# Residue replacements in an antibody Fv modelled against KdsC

Target, the bacterial 3-deoxy-D-manno-octulosonate 8-phosphate phosphatase KdsC: MTSPNGINGSGMEAAGKILASARKVRLVAFDVDGVLTDGKVSYTSSGEEIKSFNVRDGHAIRLARRAGLTVAFITGRKSPMVDIRAMDLGVEHVFQGVKDKIVVLDSLLSTLGLDHSQVAYMGDDLVDLPVLLKVGLGCAVADAPLEVRDRAAIVFDSPGGCGAARDLIVFILKAQNMWDSILKRYL

Starting Fv: VH: QVQLLQGGAGLLKPSETLSLTCAVYGGTESLFSRSWIRQPPGKGLEWIGEIRNNGFTNYNPSLESRISISVDTSKNQVFLRVRFVTAADTAVYFCSGVGIDISDFRILHIWGQGTMVTVSS VL: DIVMTQSPLSLPVTPGEPASISCRSSQSSEEDDDESFVVWYLQKPGQAPHLLIYLADTLASGVPGRFSGSGSGTDFTLKISRVEVEDVGVYYCMQFLNNLYTFGQGTKLEIK

The two are predicted to dock like this:
Amino acid sequence: MTSPNGINGSGMEAAGKILASARKVRLVAFDVDGVLTDGKVSYTSSGEEIKSFNVRDGHAIRLARRAGLTVAFITGRKSPMVDIRAMDLGVEHVFQGVKDKIVVLDSLLSTLGLDHSQVAYMGDDLVDLPVLLKVGLGCAVADAPLEVRDRAAIVFDSPGGCGAARDLIVFILKAQNMWDSILKRYL
Amino acid sequence: QVQLLQGGAGLLKPSETLSLTCAVYGGTESLFSRSWIRQPPGKGLEWIGEIRNNGFTNYNPSLESRISISVDTSKNQVFLRVRFVTAADTAVYFCSGVGIDISDFRILHIWGQGTMVTVSS
Amino acid sequence: DIVMTQSPLSLPVTPGEPASISCRSSQSSEEDDDESFVVWYLQKPGQAPHLLIYLADTLASGVPGRFSGSGSGTDFTLKISRVEVEDVGVYYCMQFLNNLYTFGQGTKLEIK
Repeated sequence: MTSPNGINGSGMEAAGKILASARKVRLVAFDVDGVLTDGKVSYTSSGEEIKSFNVRDGHAIRLARRAGLTVAFITGRKSPMVDIRAMDLGVEHVFQGVKDKIVVLDSLLSTLGLDHSQVAYMGDDLVDLPVLLKVGLGCAVADAPLEVRDRAAIVFDSPGGCGAARDLIVFILKAQNMWDSILKRYL
Repeated sequence: QVQLLQGGAGLLKPSETLSLTCAVYGGTESLFSRSWIRQPPGKGLEWIGEIRNNGFTNYNPSLESRISISVDTSKNQVFLRVRFVTAADTAVYFCSGVGIDISDFRILHIWGQGTMVTVSS
Repeated sequence: DIVMTQSPLSLPVTPGEPASISCRSSQSSEEDDDESFVVWYLQKPGQAPHLLIYLADTLASGVPGRFSGSGSGTDFTLKISRVEVEDVGVYYCMQFLNNLYTFGQGTKLEIK
């Protein structure tokens, strides 16, 4: 059984492995509903679905891409708003209607020439567990169910759609010593 | 910032049970484990054991039959019990916690102030 | 049984000069793809220990750059490029191996 810290062994070893994994990350993959959104489903009076995305998460995704990280969205739902958001952010790897997220991730890794140790994945629900448990850095949003939080390597402080994706990206950029250089562009 | 505050000081008689507490301030979600370490007067450090967030315990084999470490998550406290103490258990007892510092994302390893425990001869 | 042996046990140093402390494990941590989790602590007089270095070579937050760590296998070294008066205290190495935390005996650094 993997602990809530995601690694068997001492607390010091677990913390060290989380930081070492963050340094290896080349692909940051996100669930959409409940991670990039707050998980609510909204409709207009004409029955059209609305999704709301967080602008701070969006800016962080652009920063990650500029830093040379690949970003992907992997979602079980199909939604044109996800394609619009991905296009707006320049995210080229968008997989919708996915029944088995680990199979899609494995296919993407083959295409990119990466392995699971180079992946950070953020999820919010039970369907994310097969991916969370296999990737180098399996992450959960603050408002994920206990079963998911207990098995993620890291649970970030922000809830889904409220900065959680930004939290993960900033963590990775700091672990890779890129954050100070990025910040200087704005000072 | 996460900090640890230890409770009590102790004069014990041989064969009594040592009980120590350690309270965590500032947020427990940043700590992956908590540990107890002791230092006899004028001597080096000896690890006693640790407890992980999932309840897994790992004890020093030389002490395992006499110790237990537990956590009260509602009060954010960790406890040490050492049964059947002797004069050899006289030491300063430290609690410590390991996590990741959220300000710079490096390993955080914090220690309590220490509790002097004396077991009479 | 795993034993961590520190050398020297006493280290008088003139401020401004370098210092080096070695730590040798009786058992290699590179066995079976296990990584060496070697840690260095400083215990200043009257205080609890505090973390200097983890993963053998990585400085903890707030630790001055004059400290460095190195080593692999069974041999590990802590170096101070220029000792300052505030560096006085007892230095401990510690290894996590086979579910055991094992401390070295300590090295007392003193000003001459």

The starting Fv lay against target loop residues G9 and S10, the following helix from G11 to L19, and F171 and K174 on a later helix. All structures and binding effects were predicted from computed interfaces, and none was measured. Numbering is sequential along each chain. Binder residues are labelled heavy or light, and each round was compared with the reference, the best design up to that point.

## Round 1: heavy I107Y + light F37I

Heavy I107 in CDR-H3 packed against target M12 and A15, and light F37 in CDR-L1 against target E13. The two replacements were predicted to render the binder less potent, and the reference stayed. No reliable pose emerged. Tyrosine may have crowded the helix, or isoleucine may have covered it less well than phenylalanine, but the effects could not be separated.

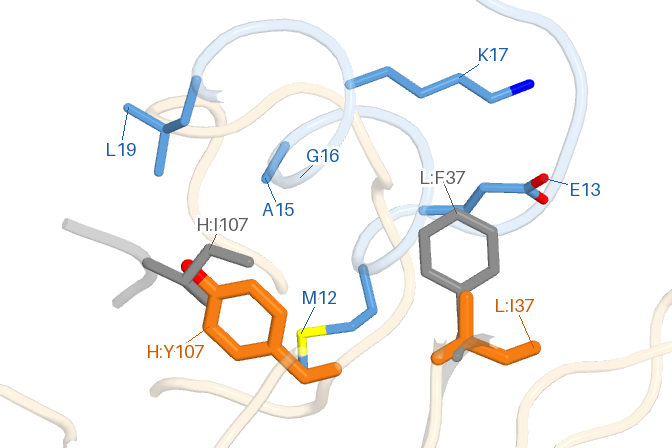
Heavy I107Y + light F37I laid onto the earlier pose, with old side chains gray, new ones orange and target residues, including M12, E13 and A15, blue. These views use one predicted model apiece and draw its polar contacts as dashes; the description keeps to bonds found in a majority of the models.

## Round 2: heavy I102T

Heavy I102 in CDR-H3 had no lasting contact with the target. For predicted binding, I102T was beneficial, and the variant became the reference. Heavy T102 packed against target M1, and light F96 gained contact with target E13. A smaller, more polar side chain may have suited this peripheral position.

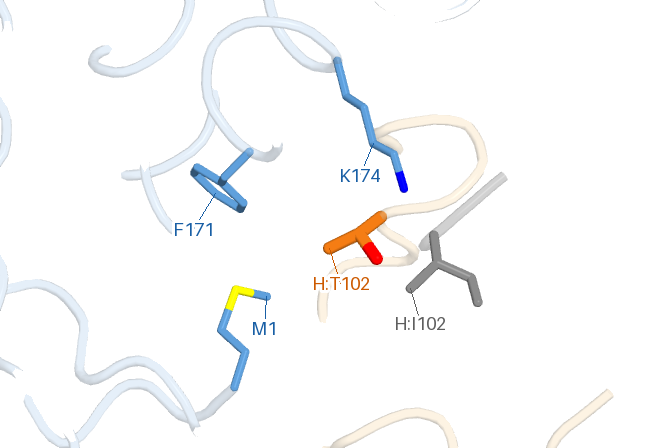
Heavy I102T near target M1, F171 and K174, with the old binder laid onto the new pose.

## Round 3: heavy S103G + F105L

In CDR-H3, heavy S103 made no steady contact, while heavy F105 rested on target L19, F171, K174 and A175. The computed effect of the pair on binding was neutral, so the reference was kept. Heavy G103 also stayed clear of the target, and heavy L105 retained the same partners, suggesting that this largely nonpolar patch did not require an aromatic ring.

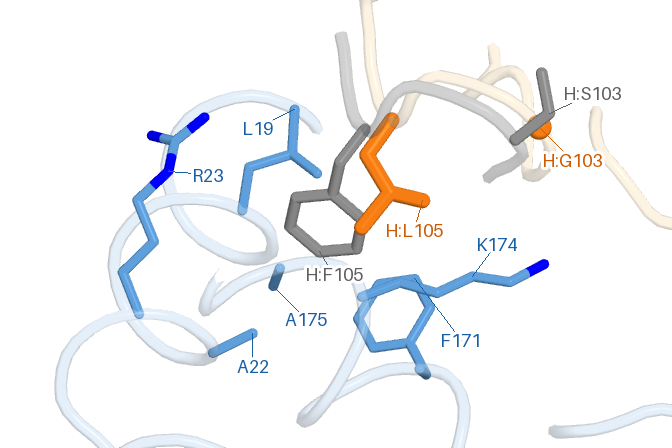
Heavy S103G + F105L beside target L19, F171, K174 and A175.

## Round 4: heavy E29I

Heavy E29 in CDR-H1, near the like-charged target D157 at the start, had no consistent contact in the reference. E29I was predicted to make the binder less potent and was dropped. The variant could not be placed with confidence, and the contacts offered no explanation.

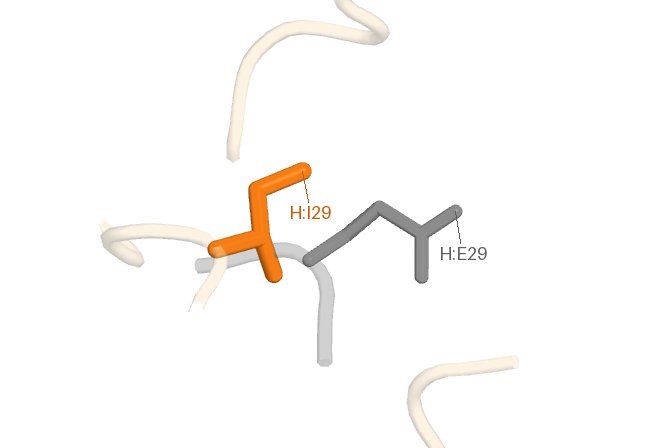
Heavy E29I, with no target residue close enough to be drawn.

## Round 5: heavy F105V

Heavy F105 still covered target L19, F171, K174 and A175. For modelled binding, F105V was beneficial and was carried forward. Valine gave up target L19 but kept the other partners, and heavy N54 gained a hydrogen bond to the target N5 backbone. A side chain shorter than phenylalanine or leucine may have let the loop settle more comfortably.

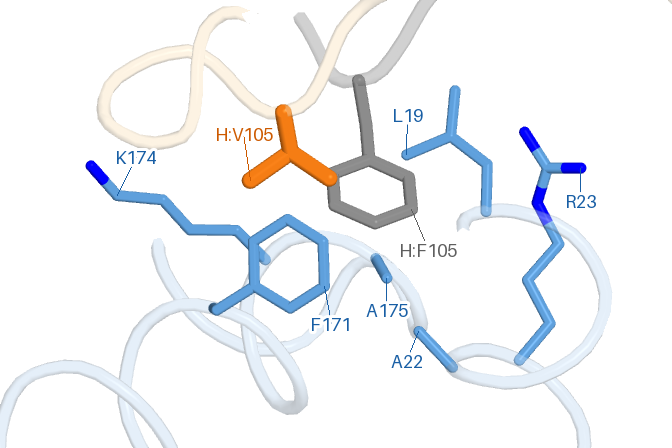
Heavy F105V near target L19, F171, K174 and A175.

## Round 6: heavy S103E + light F37Y

Heavy S103 grazed target K174, and light F37 packed against target M12 and E13. The predicted effect on binding was positive, and both replacements entered the reference. Heavy E103 formed a backbone hydrogen bond with target K174, with no salt bridge seen. Light Y37 lay on target G16 and K17, light E35 reached target A20, and the heavy N54 bond disappeared. Broader coverage of the helix may have helped, although neither replacement was tested alone.

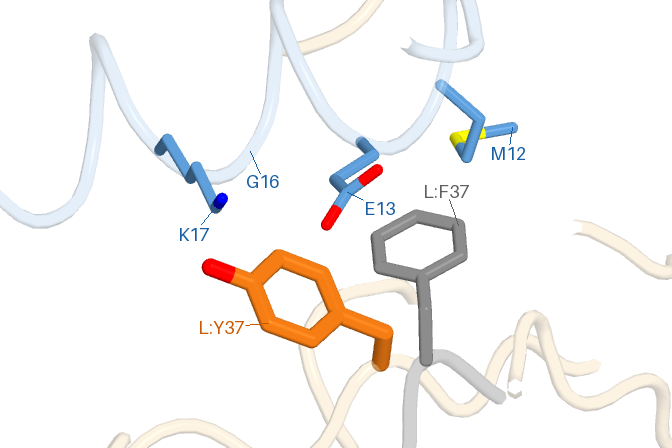
Light F37Y alongside target M12, E13, G16 and K17.

## Round 7: heavy V98R

Heavy V98, at the base of CDR-H3, packed against target M12. V98R was predicted to leave the binder far less potent and was rejected. Arginine still touched M12, but the pose shifted. Heavy E50 lost target S10 and its hydrogen bond to the target G11 backbone, and heavy R52 lost contact with G11. The long, charged side chain probably did not fit this close-packed spot.

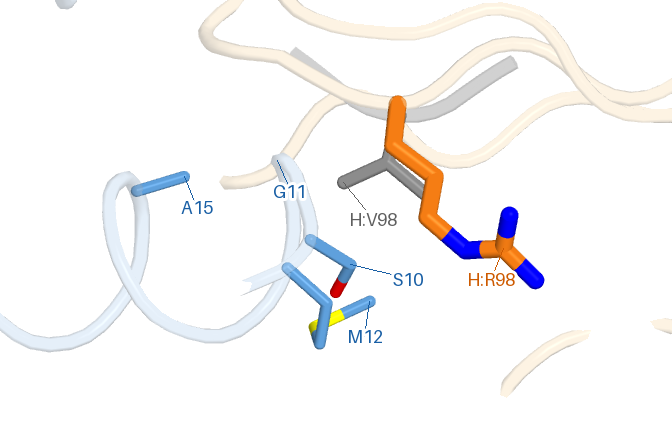
Heavy V98R near target S10, G11, M12 and A15.

## Round 8: heavy F56G + light F96A

Heavy F56 in CDR-H2 lay against target I7 and G9, and light F96 in CDR-L3 against target S10 and E13. For computed binding, the pair was beneficial and formed the new reference.

Heavy G56 made no steady contact, while light A96 met target M12. Light N98 gained a backbone hydrogen bond with target E13, and light N99 packed on target G9 and bonded to the target S10 backbone. Heavy R52 lost target G11, and light Y101 lost its bond to target S10. Removing the rings may have let CDR-L3 approach more closely, though each replacement's share was unknown.

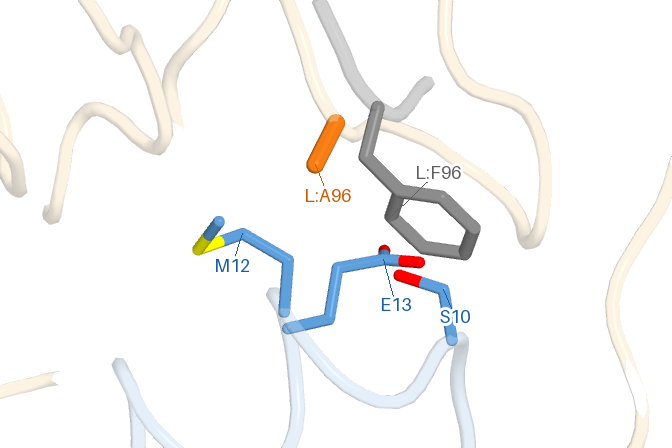
Light F96A near target S10, M12 and E13.

## Round 9: heavy E29I + F32L

In CDR-H1, heavy E29 only brushed target M1 and S3, whereas heavy F32 spanned target M1, S3, P4, A14, A15 and I18. The predicted effect on binding was strongly negative, with no dependable pose, and the reference held. Leucine may have bridged the target's tail and helix less well, but E29I had already been unfavorable alone.

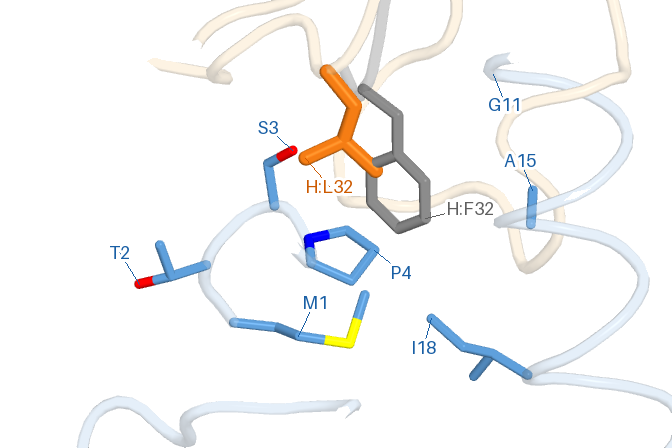
Heavy F32L laid onto the earlier pose, near target M1, S3, P4, A15 and I18.

## Round 10: heavy N53L + light A96R

Heavy N53 in CDR-H2 packed against and hydrogen-bonded to target S3, and light A96 contacted target M12. The pair was predicted to render the binder much less potent and was discarded.

Heavy L53 only skimmed target N5. Light R96 packed on target G9 and S10 and formed a salt bridge with target E13, but the pose moved. Heavy T102 gained target F171, and light L51 and Y54 gained target M12, while heavy F32 lost target P4 and heavy E50 lost target S10 and G11. Either the missing amide or arginine's bulk could have outweighed the new charge pair.

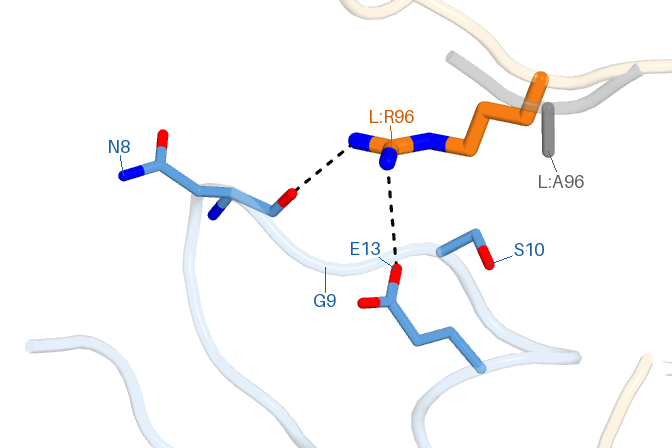
Light A96R near target G9, S10 and E13, with the old binder laid onto the new pose.

## Round 11: heavy V98Y

Heavy V98 sat against target G11 and M12. For predicted binding, V98Y was highly detrimental, and valine was retained. The variant yielded no trustworthy pose. Since tyrosine and arginine differ in charge but are both large, limited space was the likeliest common cause.

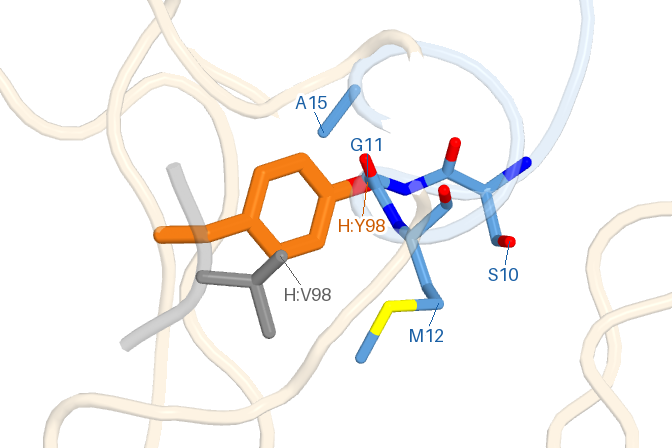
Heavy V98Y laid onto the earlier pose, near target S10, G11, M12 and A15.

## Round 12: heavy E29I + N53R

Heavy E29 lay in marginal contact with target M1 and S3, and heavy N53 hydrogen-bonded to S3. The modelled effect on binding was strongly negative, leaving the reference unchanged. The pose was again uncertain. Arginine may have been too long to keep the bond, but E29I confounded that reading.

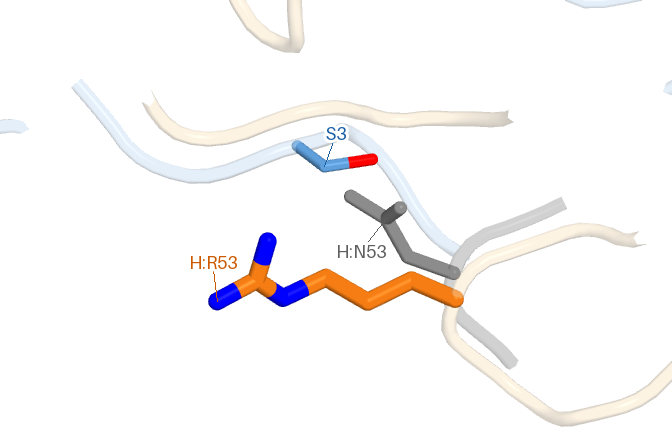
Heavy N53R laid onto the earlier pose, beside target S3.

## Round 13: heavy E29I

Heavy E29, at the fringe of target M1 and S3, was replaced alone in the current reference. E29I was predicted to make the binder far less potent and was not adopted. No convincing pose formed, and the faint original contacts did not explain why. E29I could thus have accounted for the losses in rounds 9 and 12 by itself.

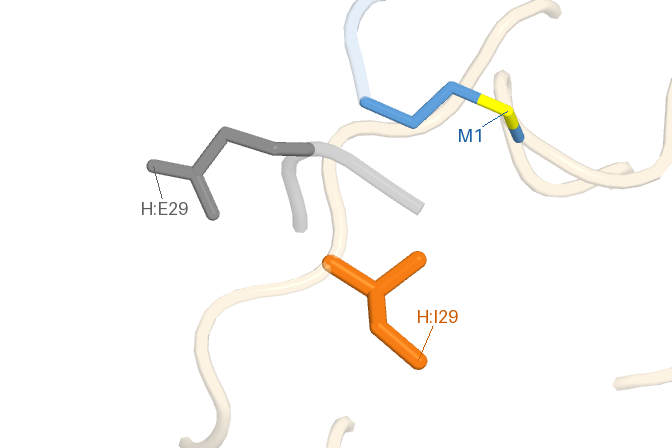
Heavy E29I laid onto the earlier pose, near target M1.

## Round 14: heavy R106N

Heavy R106 in CDR-H3 lightly touched target L19 and N177. For expected binding, R106N was detrimental, and arginine stayed. Heavy N106 grazed only L19, while heavy R52 lost its hydrogen bonds to the backbone of target P4 and I7. The effect may have been indirect, through loop shape or charge.

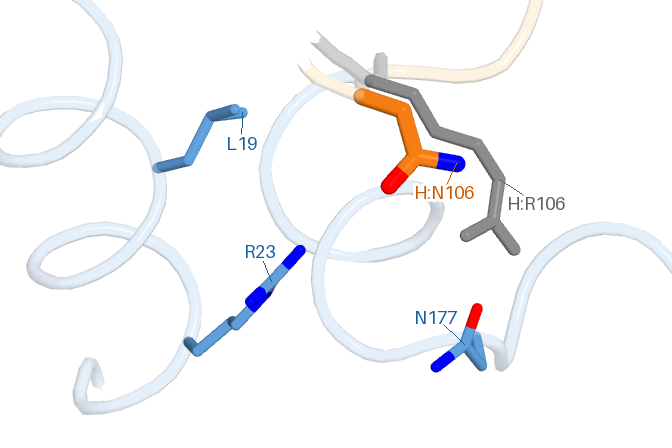
Heavy R106N near target L19, R23 and N177.

## Round 15: heavy N53Q + N54Q

Heavy N53 hydrogen-bonded to target S3, and its neighbor heavy N54 just reached target N5. The predicted effect on binding was strongly negative, and the reference was kept. Neither glutamine held a contact, heavy F32 lost target P4, and heavy R52 lost its bonds to target P4 and I7. The amides were preserved, so the added length at one or both positions probably disturbed the fit.

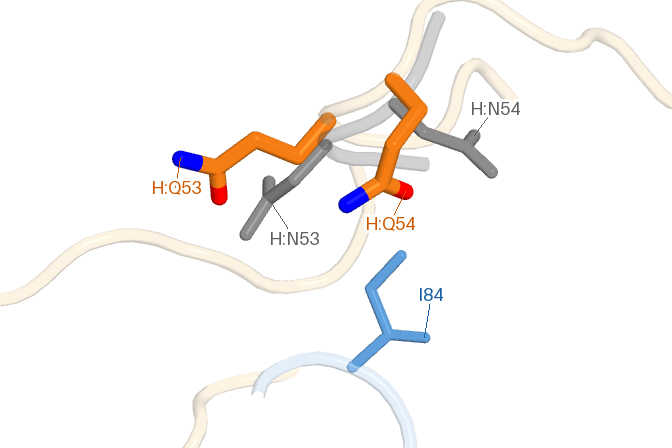
Heavy N53Q + N54Q with target I84 drawn and the old binder laid onto the new pose.

## The final design

The best design came from round 8 and carried heavy F56G + I102T + S103E + F105V and light F37Y + F96A. It had a confidently modelled interface and was predicted to bind far better than the starting Fv.

Final Fv: VH: QVQLLQGGAGLLKPSETLSLTCAVYGGTESLFSRSWIRQPPGKGLEWIGEIRNNGGTNYNPSLESRISISVDTSKNQVFLRVRFVTAADTAVYFCSGVGIDTEDVRILHIWGQGTMVTVSS VL: DIVMTQSPLSLPVTPGEPASISCRSSQSSEEDDDESYVVWYLQKPGQAPHLLIYLADTLASGVPGRFSGSGSGTDFTLKISRVEVEDVGVYYCMQALNNLYTFGQGTKLEIK

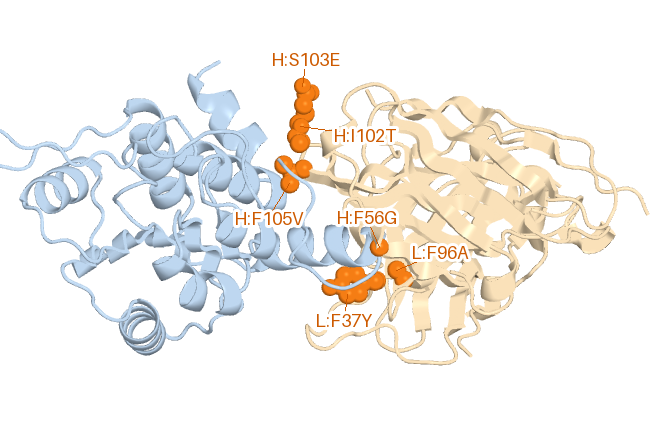
The whole final complex, with the target pale blue, the binder pale orange and side chains that differ from the start as orange spheres.

## What the predictions favor against KdsC

The predictions favored a close, mostly nonpolar fit around target M12, provided by heavy V98, I107 and H109 and light V39, M94, A96 and Y101. Heavy F32 and I100 covered target A15 and I18, and light Y37 lay over target G16 and K17. A compact valine at heavy 105 suited target F171, K174 and A175, and threonine was preferred to isoleucine at heavy 102.

The target's N-terminal segment was held largely by hydrogen bonds, from heavy E50 and R52 and light N99 and Y101 to its backbone, and from heavy N53 to target S3. At the edge, acidic light E31 and E35 paired with target K17 and K24, although their contribution was not tested.

The predictions argued against large side chains at heavy 98, longer amides at heavy 53 and 54 together, and light A96R combined with heavy N53L, despite its salt bridge. They also favored keeping heavy E29 and R106, whose replacement lowered predicted binding even though both made little direct contact.